The target is a Nitrosopumilus output domain-containing protein from the TACK group, possibly a single domain of it.

Target sequence: MENYTVKRALVAVIIERTLNEFGKAEYREVENRLESEYGIYFTDCLENPEYFKRVIQDIYGNAHKQILEKINDYLGELREQKDYSDFIKILEHTN

Starting nanobody, numbered sequentially along the chain: EVQLVESGGGLVQAGGSLRLSCVASGITSNNQNYAWYRQPPGNERDWVATINKDITAYADSVKGRFTVSRDNAKNTLYLQMNSLEPEDTATYYCWDLLREIWGQGTLVTVSS

This is the structural model for those sequences.
Amino acid sequence: MENYTVKRALVAVIIERTLNEFGKAEYREVENRLESEYGIYFTDCLENPEYFKRVIQDIYGNAHKQILEKINDYLGELREQKDYSDFIKILEHTN
Amino acid sequence: EVQLVESGGGLVQAGGSLRLSCVASGITSNNQNYAWYRQPPGNERDWVATINKDITAYADSVKGRFTVSRDNAKNTLYLQMNSLEPEDTATYYCWDLLREIWGQGTLVTVSS
Repeated sequence: MENYTVKRALVAVIIERTLNEFGKAEYREVENRLESEYGIYFTDCLENPEYFKRVIQDIYGNAHKQILEKINDYLGELREQKDYSDFIKILEHTN
Repeated sequence: EVQLVESGGGLVQAGGSLRLSCVASGITSNNQNYAWYRQPPGNERDWVATINKDITAYADSVKGRFTVSRDNAKNTLYLQMNSLEPEDTATYYCWDLLREIWGQGTLVTVSS
């Protein structure tokens, strides 16, 4: 039994925690860019990985790879579940 | 085999508090990924809270009132429920996110 609401909420909290560890100013800038450019919030990133990827690449440059590494660490074994793995694959895709 | 057993449910007046427990037992599991769900009478199971290691997430309807936590040494998951409302009346289940195993549930009834 899948519960997508749980996955949306967990991914949002992981993103928020990860971004705060890299700096509150950048966290706020990501939050603002997601809303102003795409009309989405952290709770929408699971189903909008391309928008999230674009914003963190713009704000963090190459350091966005460290953000991806931390998100993977927080997900742990849950990454093997399809919705999480699909999310991560899009974030890791450089093209 | 892993089993999940919930306890701590009961009858409580609105505004009151309860703490639910879920004990995980069975052969070798260090799973740190659990959730609480609830099933109101005549309705589907709804997600309540999730804990992934030390990361927690909550449904909007319970934010600020419910707290999920875990005691690793006891393999026990907790749900602290404060400021209970009649709408919180439900059978509460713990759920192993990794193995997709349900507990048997514990009934919480909140009277006005």

All structures and binding outcomes described here come from computation, and none has been measured.

The first round makes the swap Asn52Tyr in the binder's CDR2, and it is predicted to be advantageous. Asn52 lies against the target's Leu10 and hydrogen-bonds to the backbone of Tyr74. Tyrosine keeps both interactions, reaches Leu78 and adds a hydrogen bond to the backbone of Leu75, although the binder's Thr50 loses touch with target Val6. A ring with a polar tip plausibly suits a site where leucine side chains lie beside accessible backbone. The swap is carried forward.

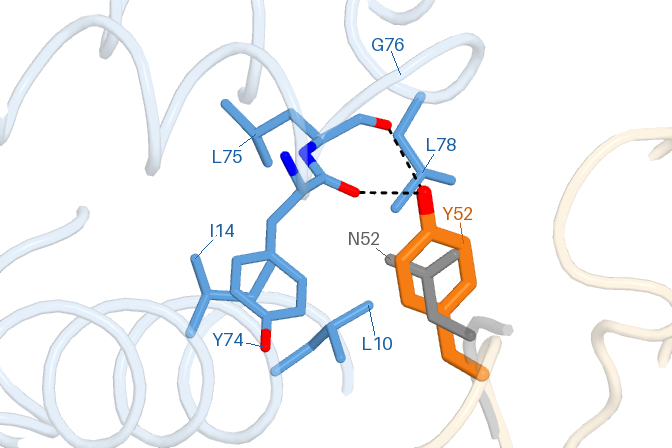
Asn52Tyr near target Leu10, Tyr74, Leu75 and Leu78, with the old side chain in gray, the new one in orange and target residues in blue. Only one of the repeated predictions is pictured each time, with dashes for its possible hydrogen bonds; a bond that most other predictions lack is treated as absent in the text.

Next comes Leu97Asp in CDR3, a large predicted gain. Leu97 offers only a backbone hydrogen bond to the target's Gln81, whereas aspartate rests against Val6 and forms a salt bridge with Lys7. Contacts shift elsewhere too: binder Tyr52 settles against target Leu75 and binder Leu98 against Gln81, while CDR2 gives up its hydrogen bonds to the target backbone at Asp73 and Tyr74. The new charge pair probably drives the gain, perhaps helped by this reseating. Asp97 joins Tyr52 in the best design so far.

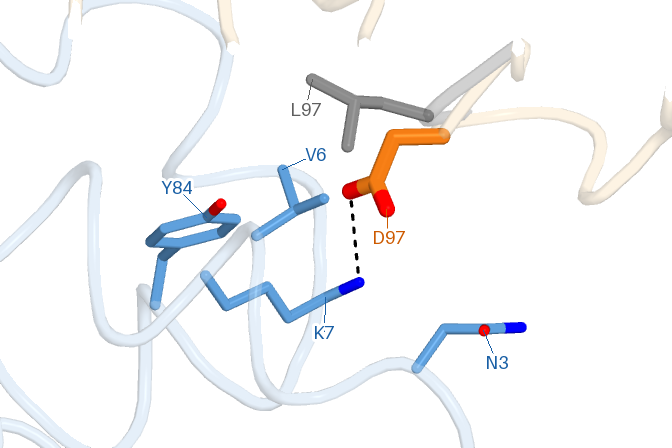
Leu97Asp beside target Asn3, Val6, Lys7 and Tyr84, with the old binder superimposed on the new pose.

With Ser29Leu in CDR1, the nanobody is predicted to bind far worse. Neither residue makes lasting contact with the target. Nearby, target Val6 gains the binder's Ala35 as a partner and loses Asp97, but this hardly explains so large a drop. An effect on the shape of the loop is possible, and serine stays.

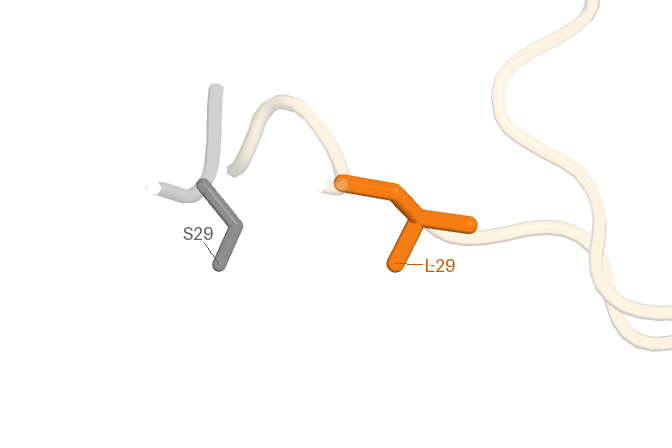
Ser29Leu, with the old binder superimposed on the new pose and no target residue near enough to draw.

Ile55Leu, in CDR2, brings a predicted loss. Isoleucine sits on a hydrophobic patch formed by the target's Leu10, Val13, Ile14 and Tyr74. Leucine touches all of these and Arg17 as well, so missing contacts cannot be the cause. Moving the branch point along the side chain may simply give a poorer fit, and the swap is dropped.

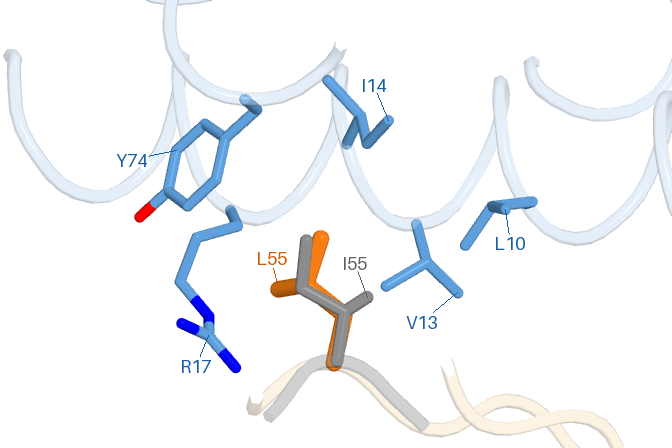
Ile55Leu among target Leu10, Val13, Ile14, Arg17 and Tyr74.

At the same position, Ile55Val is predicted to be damaging. Valine branches as isoleucine does but is a carbon shorter, and it holds Leu10 and Val13 while falling short of Ile14 and Tyr74. Taken together, the two swaps suggest that this patch needs both the reach and the shape of isoleucine, which is retained.

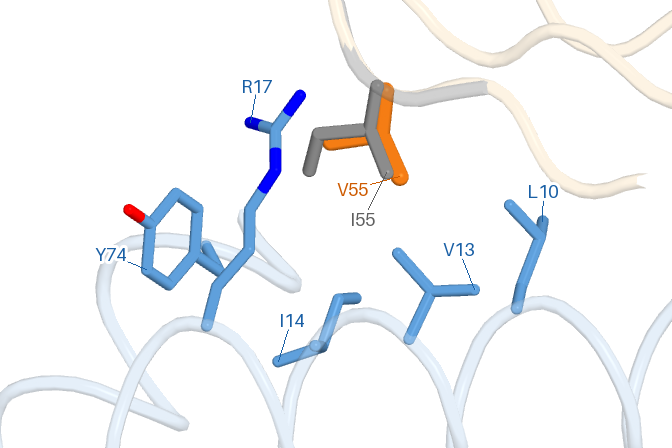
Ile55Val among target Leu10, Val13, Ile14, Arg17 and Tyr74.

The neighboring CDR2 swap Asp54Asn is predicted to be tolerated, with no clear change. The salt bridge to the target's Arg17 gives way to a backbone hydrogen bond with the same residue, and the binder's framework Tyr37 picks up a hydrogen bond to target Asn3. Either the charge pair contributes little or the new bonds make up for it. With nothing gained, Asp54 remains.

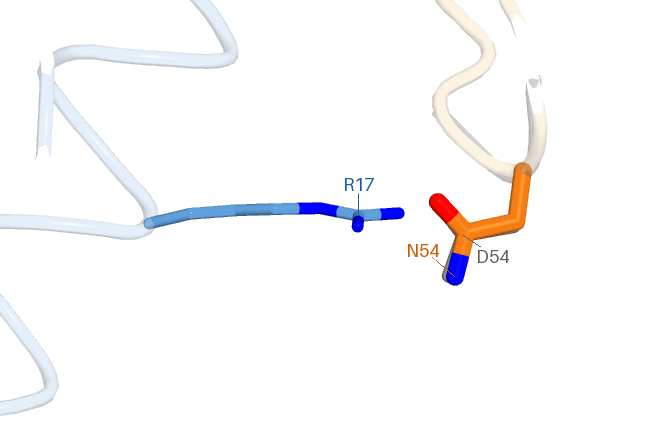
Asp54Asn next to target Arg17.

Leu98Phe in CDR3 leaves predicted binding about the same. Both side chains lean on the target's Gln81, and the only addition is a contact between binder Ala35 and target Val6. The larger ring finds no new partner, and leucine is kept.

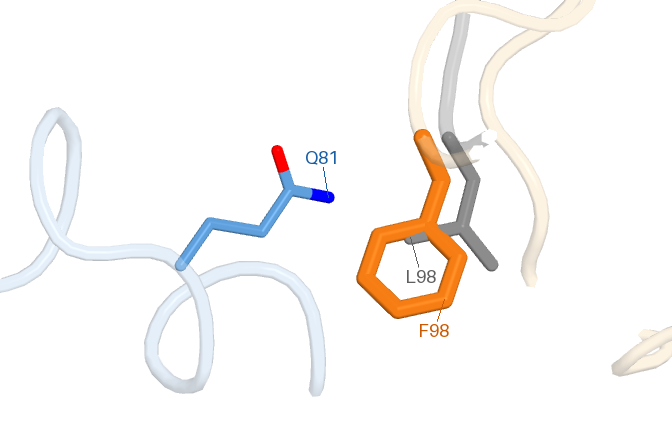
Leu98Phe next to target Gln81.

The following round tries Tyr52Met, and the predicted loss is large. In the best design so far, Tyr52 nestles against the target's Leu10, Leu75 and Leu78 and hydrogen-bonds to Glu77 and the Leu75 backbone. With methionine, the complex cannot be modelled reliably, so there are no new contacts to read. A flexible side chain with neither ring nor hydroxyl is presumably a poor substitute, and it is set aside.

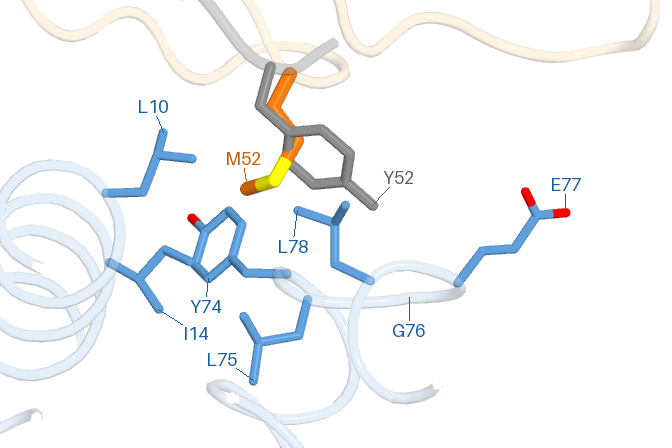
Tyr52Met with target Leu10, Ile14, Tyr74, Leu75, Gly76, Glu77 and Leu78.

Tyr52Phe, which removes only the hydroxyl, is predicted to be severely damaging. The ring still meets Leu10 and Leu78, but the hydrogen bonds and the contact with Leu75 disappear. CDR3 suffers too, as binder Asp97 parts from target Val6 and Lys7, and binder Leu98 from Gln81. The inference is that the hydroxyl helps fix the position of the whole nanobody, which hydrophobic bulk alone cannot do. Tyrosine stays.

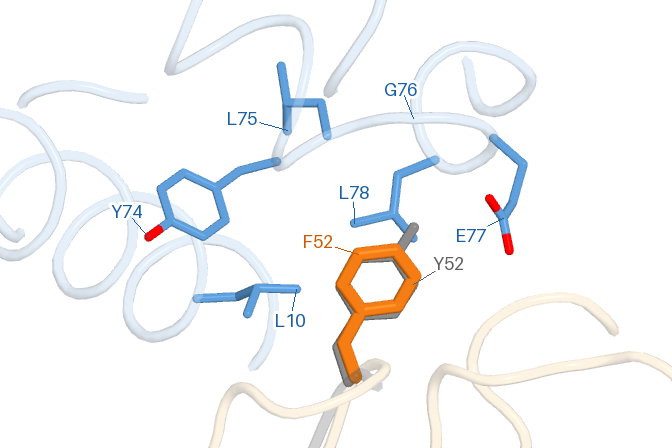
Tyr52Phe with target Leu10, Tyr74, Leu75, Gly76, Glu77 and Leu78.

Back in CDR3, Asp97Glu is predicted to bind worse. Glutamate keeps the negative charge and still brushes the target's Lys7, but it loses the salt bridge and the Val6 contact, extending instead to hydrogen-bond with Gln81 and Tyr84. The extra methylene seems to carry the carboxylate past its best partner, so aspartate is retained.

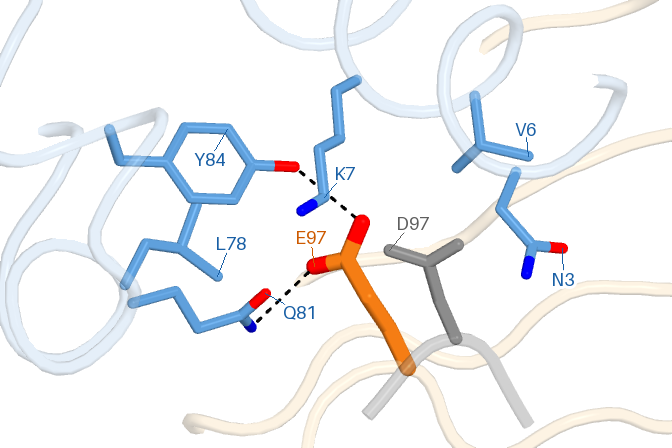
Asp97Glu among target Asn3, Val6, Lys7, Leu78, Gln81 and Tyr84.

The CDR1 swap Asn33Val yields a predicted gain. Asparagine only grazes the target's Val6, Leu10, Leu78 and Tyr84, whereas valine sits firmly against Leu10 and Leu78, the same leucines that binder Tyr52 covers. A compact nonpolar group probably suits these surroundings better than an amide does, even though binder Ile55 slips away from target Val13. Val33 becomes part of the best design so far.

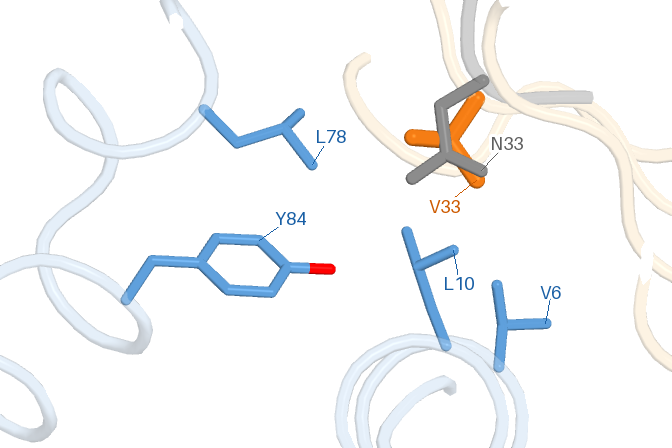
Asn33Val among target Val6, Leu10, Leu78 and Tyr84.

Reversing a CDR3 charge with Glu100Lys is predicted to be neutral. Glutamate hydrogen-bonds to the target's Asn3. Lysine instead forms a salt bridge with Glu2, but it also brings a positive charge close to Lys7, whose salt bridge with binder Asp97 is lost. These effects may roughly cancel, and the swap is not adopted.

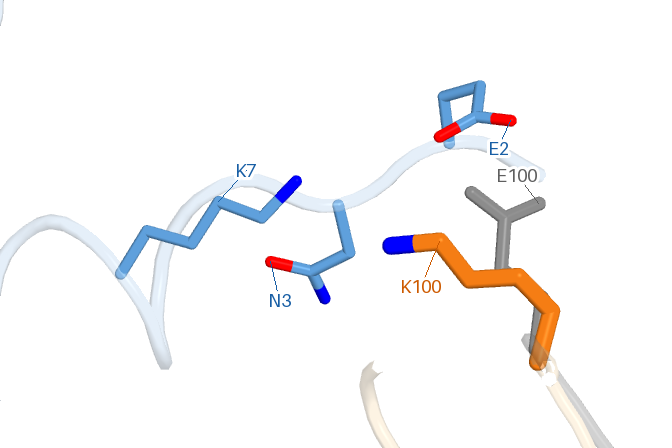
Glu100Lys near target Glu2, Asn3 and Lys7.

Thr56Ala in CDR2 makes no clear difference to predicted binding. Either residue only skims the target's Val13, so trimming the side chain appears to remove little of value. Threonine is left in place.

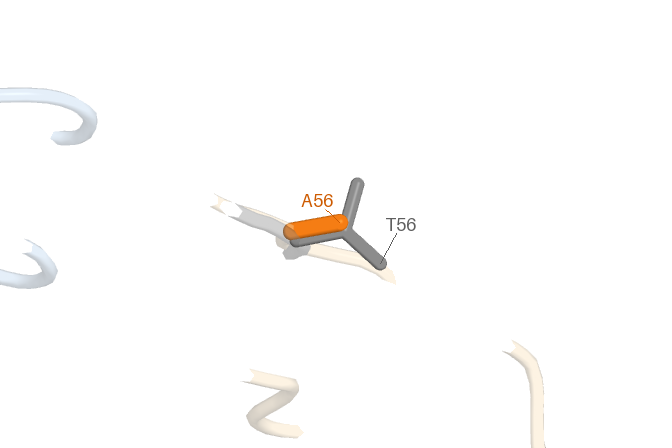
Thr56Ala, with no target residue near enough to draw.

Asp97Leu restores the starting residue, and this design is predicted to bind far worse. Leucine now touches the target's Asn3, Val6 and Lys7, and some CDR2 contacts with Leu10 and Val13 are reshuffled, but no salt bridge is possible. The result agrees with the earlier rounds at this position: contact with Lys7 seems to be worth much less than a well-placed opposite charge. Asp97 stays.

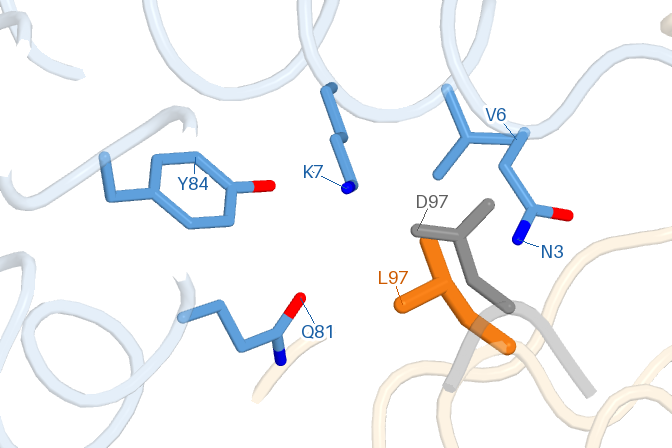
Asp97Leu among target Asn3, Val6, Lys7, Gln81 and Tyr84.

Leu98Phe is tried again, now with Val33 present, and is predicted to be tolerated without benefit. As before, the ring merely takes over leucine's contact with the target's Gln81, and it is not carried forward.

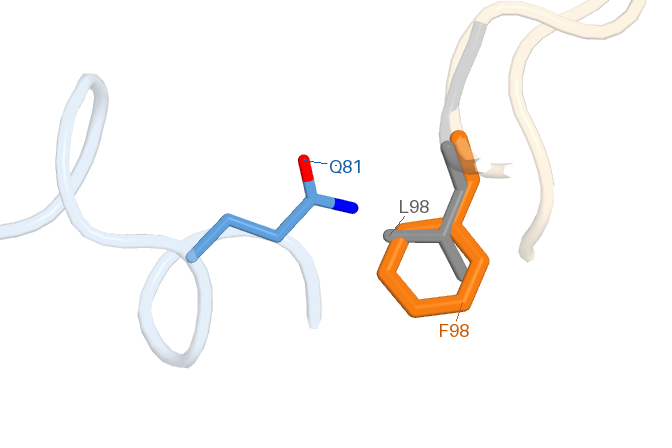
Leu98Phe beside target Gln81.

With Thr56Lys, predicted binding is essentially unchanged. Lysine, like threonine and alanine, makes only glancing contact with the target's Val13, which suggests that this position is largely indifferent to size and charge. Threonine remains.

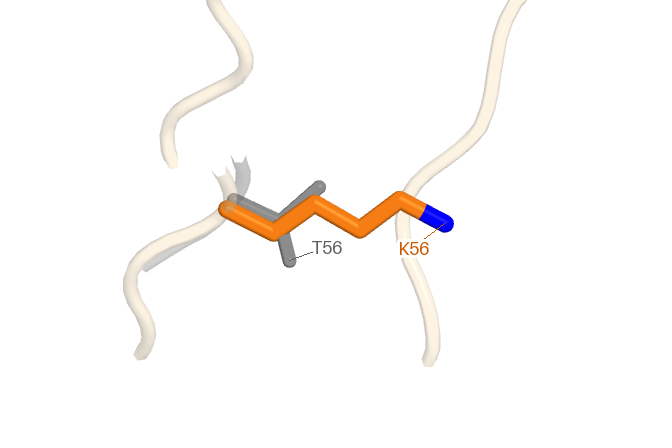
Thr56Lys, with no target residue near enough to draw.

The best design overall combines Asn33Val, Asn52Tyr and Leu97Asp. It has a confidently modelled interface and is predicted to bind far better than the starting nanobody.

Final sequence: EVQLVESGGGLVQAGGSLRLSCVASGITSNNQVYAWYRQPPGNERDWVATIYKDITAYADSVKGRFTVSRDNAKNTLYLQMNSLEPEDTATYYCWDDLREIWGQGTLVTVSS

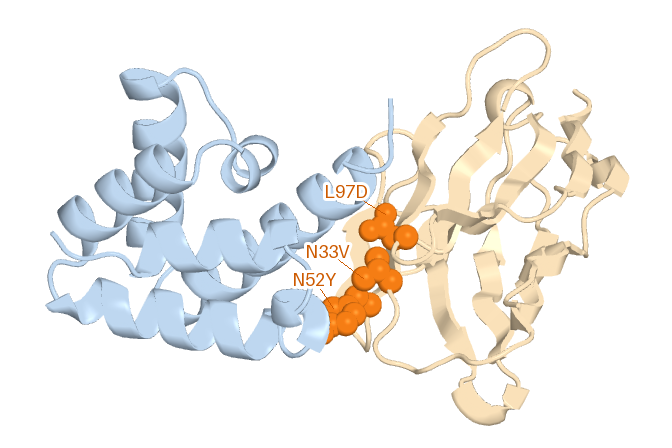
The whole final complex, with the target in pale blue, the binder in pale orange and the side chains that differ from the start as orange spheres.

For this target, the predictions favor a binder that covers the hydrophobic helical surface around Leu10 with closely fitting side chains and secures them with well-placed polar groups. Binder position 52 calls for tyrosine, whose ring covers Leu10, Leu75 and Leu78 and whose hydroxyl appears to anchor it to the Leu75 backbone. Position 33 does better with a small nonpolar valine against Leu10 and Leu78, position 55 with isoleucine reaching Ile14 and Tyr74, and position 97 with a short acidic aspartate paired with Lys7. The binder's Tyr37, Trp47, Thr50 and Ala57 support this core along target Thr5, Val6, Ala9 and Val13, though they were not varied.

Binder positions 54, 56, 98 and 100 accept the swaps tried, with no predicted gain. The predictions argue against losing the hydroxyl at 52, lengthening or neutralizing the acid at 97, and shortening or rebranching the side chain at 55. They also disfavor leucine in place of Ser29, even though that position lies away from the target.